The target is a toxin from Sphingomonadales: MSFKGQNVDLTLAVEEDLAEIWRYSFDRWGIKKADSYFDNLVACCEKIGDCGVRSKATEGLPLGVEVMRCQEHYIFFMPDDRSIILAILHGSMDMLHHVKDRL

The starting binder is a nanobody, numbered sequentially along its chain: EVQLQESGGGLVQAGGSLRLSCAASGRTDSIRLMGWFRQAPGKEREFVAEIFWRGGSTYYADSVKGRFTISRDNAKNTVYLQMNSLKPEDTAVYYCAAAAGIRLRYRYWGQGTQVTVSS

A model of the two together, with the target as the first chain:
């Protein structure tokens, strides 16, 4: 028996992050590109849940928080049996500040 | 597995008001986000408003902010778009959309309801 897409939890804040990214992409590039970029972000989240991703240890992150780059965004998560996605942030943002605000 | 049905469209004078409804049916327990989009003749479909099922956060396109309000009733299956101070530029087919499940993208779309604002 296999699980698909069930090993990861999204916070309410991350649902809002994804919606905002989609809206920005939709307004600028239309539905096809917005859906494609969005689907790639979701796929990255699913990989985190499958425990198959290589995360990068990053100086300054709170204990237990890891980060993965996905396209122009960075996915912050807490690894566990069911990993928790904390934030999906653009690389131009003050990411450490935003991540700490979500804990 | 989610079906959406818009209603409430029609003809209204500029400056008037109209309220759209969108009833969801099927596997509605999986809905995370619902929204309204519109498409004017000869234009691309554009975002209007959305509401999150958890928390109730709302977001609006700049062109409608302050005039339109998205809401939901306590029954979990219907969202509304209250449109005030309508302008001829608001003339479009309005589509309800829903995002359900972990993917959180708009996968389900209604048939659309026509809104015509006359001067």

All structures and outcomes here are computed predictions, untested by experiment.

## Mutant 1: four CDR2 positions

How does the nanobody fare with E50S/F52W/S57E/Y59R in CDR2?

Prediction: It ranks far worse than the starting design, which remains the parent sequence. In the parent, E50 forms a salt bridge with target R23, F52 rests on target E15, E16 and A19, and S57 and Y59 hydrogen-bond to target E16. The mutant cannot be placed reliably. Losing the bridge and putting an acid near E16 could both hurt.

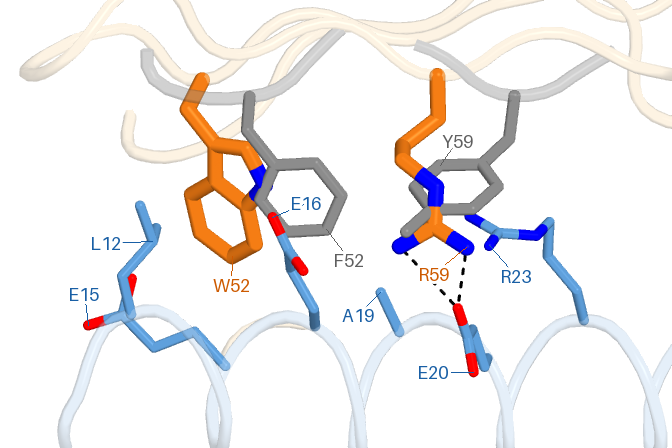
F52W and Y59R, old side chains gray and new ones orange, with target residues including E16, A19 and R23 in blue. Only one of the repeated predictions is pictured each time, with dashes for its possible hydrogen bonds; a bond that most other predictions lack is treated as absent in the text.

## Mutant 2: proline and tryptophan

What happens when R32P/F52W changes CDR1 and CDR2 together?

Prediction: The modelled interaction gets much weaker, and no dependable pose emerges. Proline cannot reproduce the salt bridge from binder R32 to target E15, and tryptophan may be too bulky for the place where binder F52 meets the target helix.

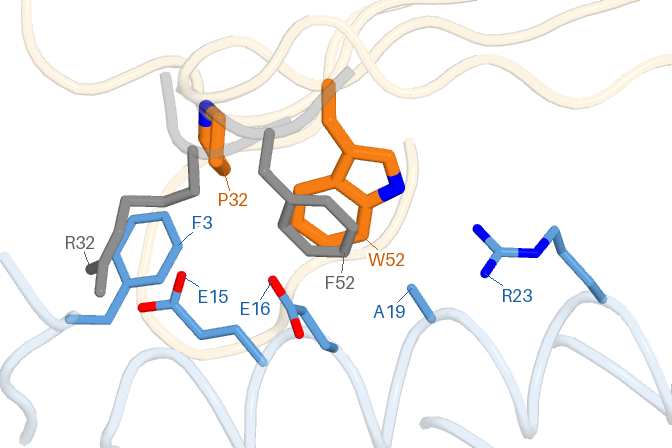
F52W and R32P with target E15, E16 and A19.

## Mutant 3: all three loops

Does R32S/F52V/R103N/L104D, with its smaller or more polar side chains, help?

Prediction: No, it ranks far worse. The parent's R32 and R103 pair with target E15 and E46, respectively, and its L104 lies against E15. The mutant's placement is uncertain, but removing two positive charges and adding an aspartate probably suits this acidic surface poorly.

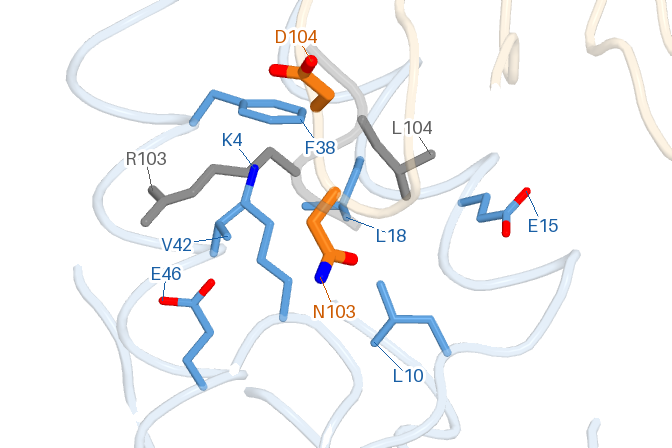
R103N and L104D with target E15, L18, V42 and E46.

## Mutant 4: the CDR1 backbone

What does R32G/L33P, a flexible residue beside a rigid one, do in CDR1?

Prediction: The design ranks worse and has no trustworthy pose. Glycine gives up binder R32's salt bridge to target E15. Binder L33 only grazes target A19, so any effect of proline there may come through loop shape.

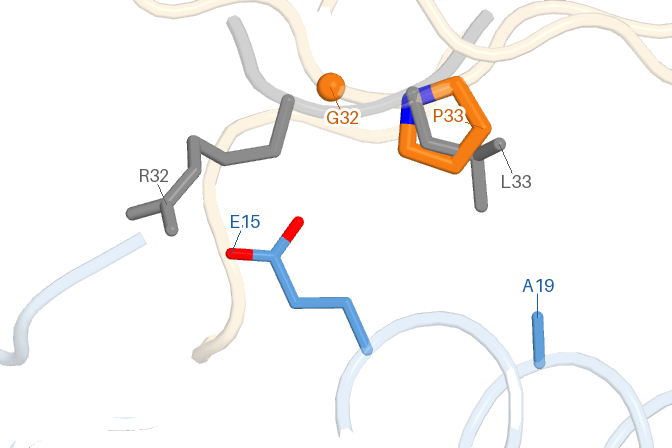
R32G and L33P with target E15 and A19.

## Mutant 5: the end of CDR2

How does S57R/Y59P compare with the parent sequence?

Prediction: It ranks better and becomes the parent sequence. Both old side chains hydrogen-bond to target E16. The new R57 lies against E16, makes a backbone hydrogen bond to it and forms salt bridges with target E16 and E20, while P59 retains the tyrosine's contact with target R23. Pairing with these acids plausibly outweighs bringing a positive charge close to R23.

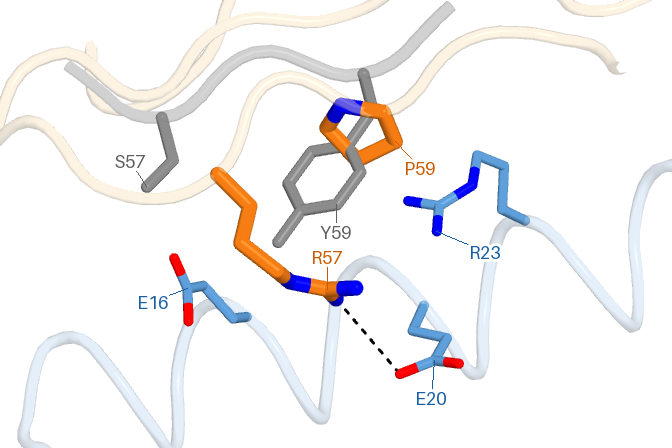
S57R and Y59P with target E16, E20 and R23.

## Mutant 6: position 54 and CDR3

What follows from R54S/I102G/R103K/L104Y, spanning CDR2 and CDR3?

Prediction: The modelled interaction gets stronger, and all four replacements carry forward. Binder Y104 settles against target F3 and F38, whereas leucine touches target E15 and L18. This aromatic packing may offset the losses: S54 lacks the salt bridge to target E15, and G102 and K103 let go of target F3 and V42. The binder's framework W109 also gains contact with target I31.

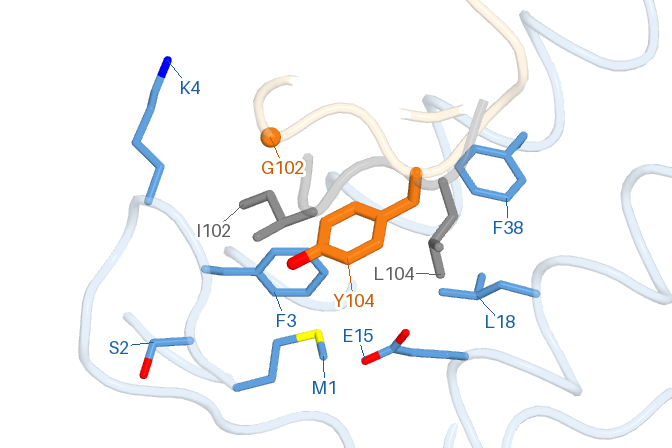
L104Y and I102G with target F3, E15, L18 and F38.

## Mutant 7: isoleucine and tyrosine

Is a more hydrophobic CDR2, through S54I/R57Y, an advantage?

Prediction: This mutant ranks far worse. Binder I54 gains packing against target L12, and Y57 still touches target E16, but arginine's backbone hydrogen bond to E16 and salt bridge with target E20 disappear. Binder F52 also loses target E15. The added hydrophobic contact apparently cannot compensate.

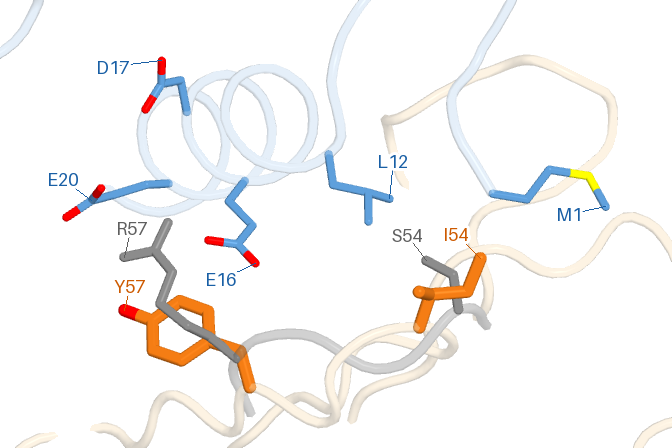
R57Y and S54I with target L12, E16 and E20.

## Mutant 8: arginines and a tyrosine

Where does R32W/R57P/R105Q/Y106L, which alters every CDR, rank?

Prediction: Far worse than the parent sequence, with no reliable placement. The binder's three arginines supply salt bridges to target E15, E20, D35 and D39, and its Y106 leans on target W22. Stripping so much complementary charge along with an aromatic contact is a likely cause.

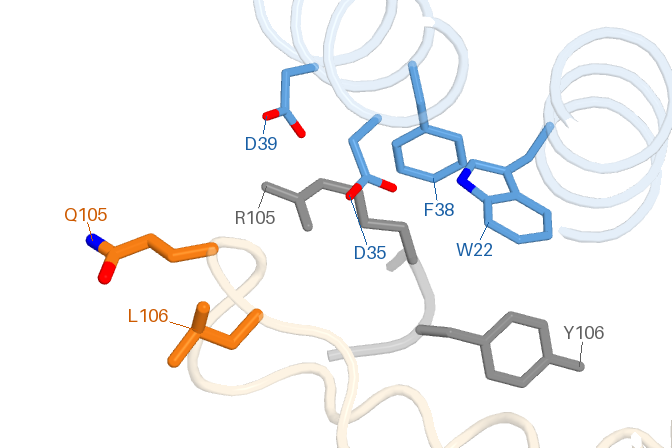
R105Q and Y106L, overlaid on the parent's pose, with target W22, D35, F38 and D39.

## Mutant 9: phenylalanine and leucine

What if S54F/R105L puts hydrophobic residues into CDR2 and CDR3?

Prediction: The pair ranks better and joins the parent sequence. Binder R105's salt bridges with target D35 and D39 give way to L105 packing against target A19, W22 and F38, a nonpolar patch that should suit leucine. Binder Y104 moves from target F3 and F38 to D35. Like serine, F54 only brushes target L12, which points toward L105 without isolating it.

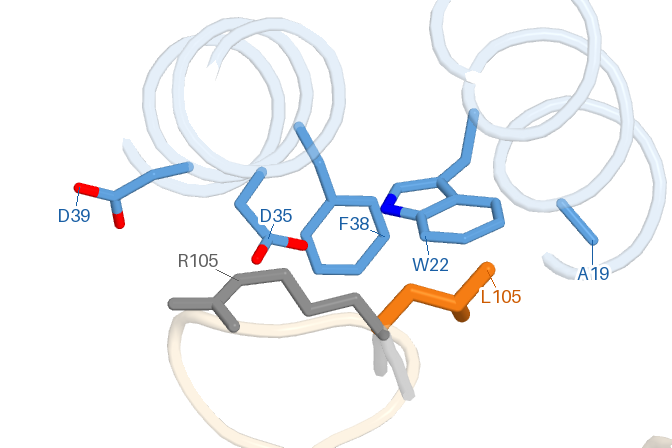
R105L with target A19, W22, D35, F38 and D39.

## Mutant 10: hydroxyls and a glycine

How does the binder respond to R32Y/F54S/A99G/G102T across its three loops?

Prediction: Its modelled interaction gets stronger, making this the new parent sequence. Binder T102 packs against target M1 and F3, using a side chain that glycine lacks, and Y104 gains packing and a backbone hydrogen bond with target D39. Y32 stays on target M1, while S54 and G99 make little or no contact. The gains seem to outweigh the loss of salt bridges from binder positions 32 and 57 to target E15 and E20.

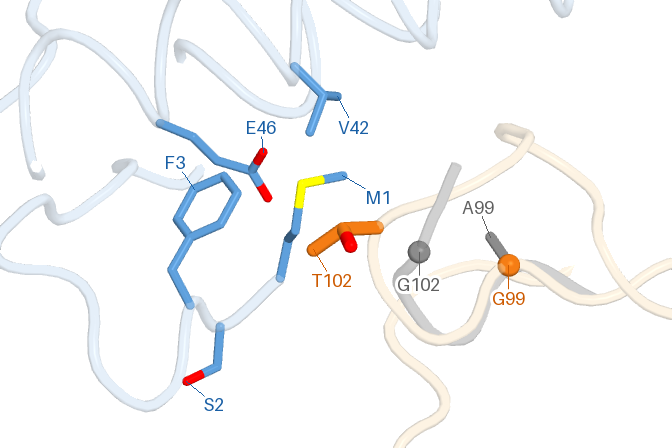
G102T and A99G with target M1, F3 and V42.

## Mutant 11: histidines, leucine and arginine

What comes of Y32H/E50H/F52L/L105R, which returns arginine to CDR3?

Prediction: The design ranks far worse. Binder H50 loses the salt bridge to target R23, P59 also leaves R23, and L52 misses target L12 and A19. R105 touches the nonpolar patch without recovering its earlier salt bridges. New polar contacts, including binder R57's bridge to target E20, apparently fail to repay the losses in CDR2.

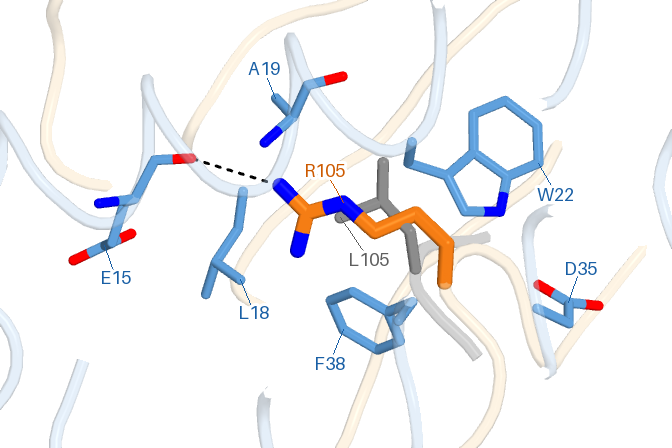
L105R with target L18, A19, W22 and F38.

## Mutant 12: CDR2 and position 101

Does E50I/F52W/G56R/G101S improve on the parent sequence?

Prediction: No, the modelled interaction becomes much weaker and the pose is unresolved. Isoleucine cannot pair with target R23 as binder E50 does, and tryptophan may again crowd the target helix. Binder G56 and G101 hardly meet the target, though replacing glycines could distort their loops.

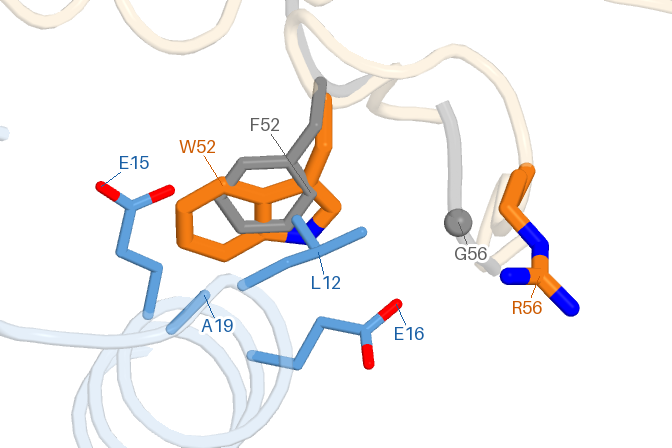
F52W and G56R, overlaid on the parent's pose, with target L12, E15, E16 and A19.

## Mutant 13: relocating aromatic rings

What is the effect of F52N/G56W/G101W/L105M in CDR2 and CDR3?

Prediction: A far worse ranking. Binder W101 reaches target M1, L10, E15 and L18, and M105 still covers the nonpolar patch. However, N52 merely skims target E16, W56 finds no lasting partner, and binder Y32, R57 and T102 lose interactions. New packing elsewhere seems a poor substitute for what phenylalanine and these residues provide.

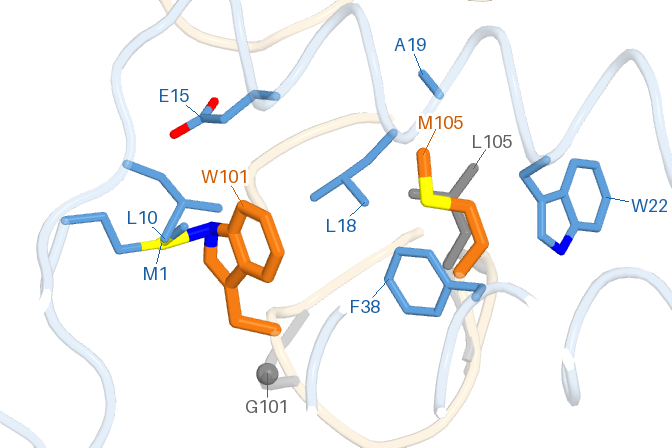
L105M and G101W with target M1, L10, L18, W22 and F38.

## Mutant 14: added acids

How do negative charges from G55D/Y106E, in CDR2 and CDR3, affect the design?

Prediction: The modelled interaction gets much weaker. Neither acid holds a steady contact, and the pose shifts, with binder R107 and W109 taking over target W22 from Y106. Binder Y32, E50 and F52 all lose some packing. Removing the ring and adding negative charge near an acidic target could each contribute.

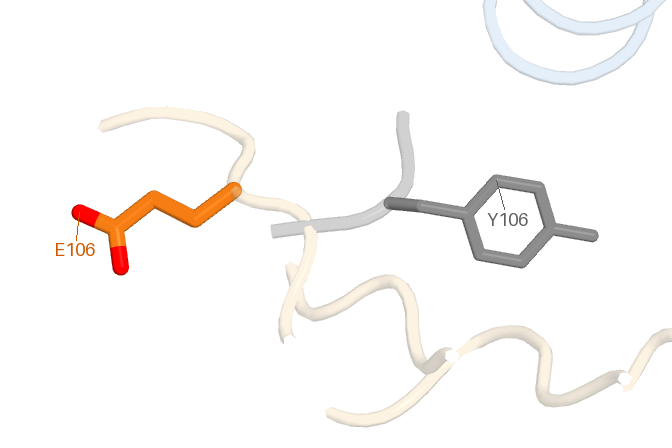
Y106E, with the parent binder overlaid on the new pose and no target residue near enough to draw.

## Mutant 15: close chemical relatives

What about the conservative CDR2 replacements E50D/F52Y?

Prediction: They rank worse. The shorter D50 keeps the salt bridge with target R23 but no longer packs against it. Y52 keeps phenylalanine's contacts and adds a hydrogen bond to the backbone of target E15, while binder R57 regains its bridge to target E20. These contacts do not clearly explain the decline.

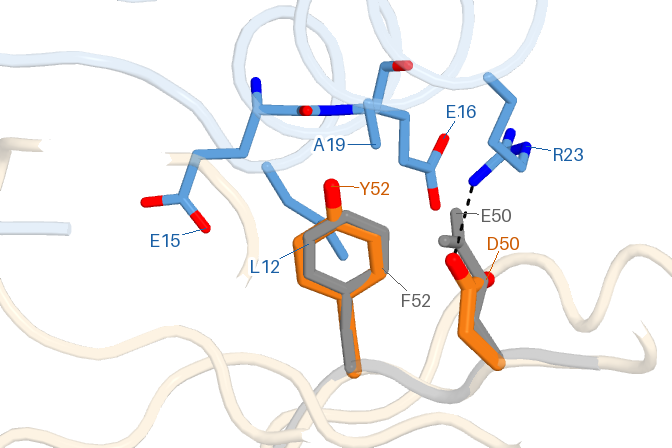
F52Y and E50D with target E15, E16, A19 and R23.

## Mutant 16: aromatics to arginine

Does positive charge from F52R/Y106R, in CDR2 and CDR3, suit this target?

Prediction: The mutant ranks far worse and yields no credible pose. In the parent, F52 covers target L12, E15, E16 and A19, and Y106 meets target W22. Despite the nearby acids, these sites appear to favor rings over charge.

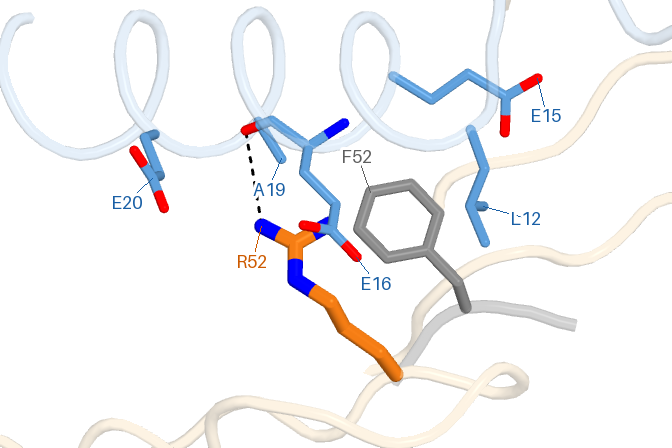
F52R with target L12, E15, E16 and A19.

## Mutant 17: two reversions

What happens when R57S/L105R restores two starting residues in CDR2 and CDR3?

Prediction: The modelled interaction weakens greatly. Binder S57 hydrogen-bonds to target E16 but lacks arginine's packing, and Y104 stops packing against target D39. R105 sits on target A19, W22 and F38 without a salt bridge, where burying its charge may be costly.

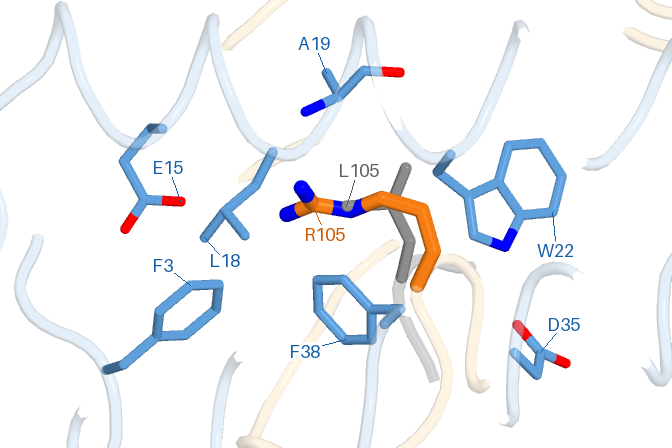
L105R with target A19, W22, D35 and F38.

## What the predictions favor

Mutant 10 is the best design overall and ranks far better than the start: EVQLQESGGGLVQAGGSLRLSCAASGRTDSIYLMGWFRQAPGKEREFVAEIFWSGGRTPYADSVKGRFTISRDNAKNTVYLQMNSLKPEDTAVYYCAAGAGTKYLYRYWGQGTQVTVSS

It carries R32Y/R54S/S57R/Y59P/A99G/I102T/R103K/L104Y/R105L, and its interface is predicted with confidence.

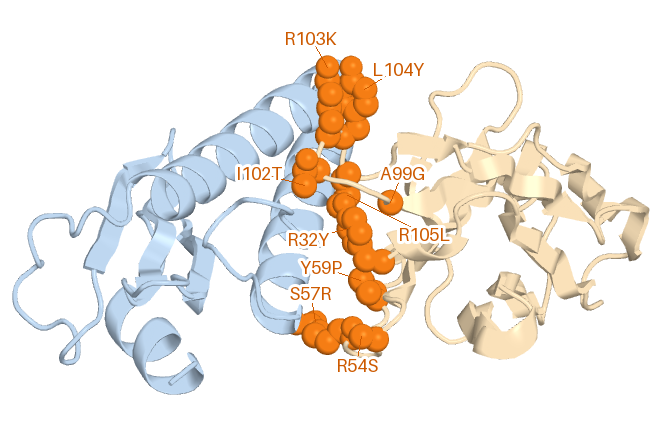
The final complex, target pale blue and binder pale orange, with side chains that differ from the start as orange spheres.

In CDR2, the predictions favor glutamate at 50 to pair with target R23, phenylalanine at 52 to cover the target helix from L12 to A19, and R57 with P59 against target E16 and R23. In CDR3, they favor leucine at 105 on target A19, W22 and F38, an aromatic ring at 106 against W22, and Y104 beside target D35 and D39. Binder Y32 and T102 meet the target's N-terminus, while framework F37, F47 and W109 extend the packing over target W22, R23, F26 and I31.

Replacements always come in groups here, so individual roles remain inferences. Still, every mutant that alters binder E50, F52 or Y106 ranks worse, as do those returning arginine to 105 or introducing acids at 55, 57 or 104. Several other salt bridges can be traded away, so the predictions favor building nonpolar packing around an intact E50, F52 and Y106 over matching every charge on the target.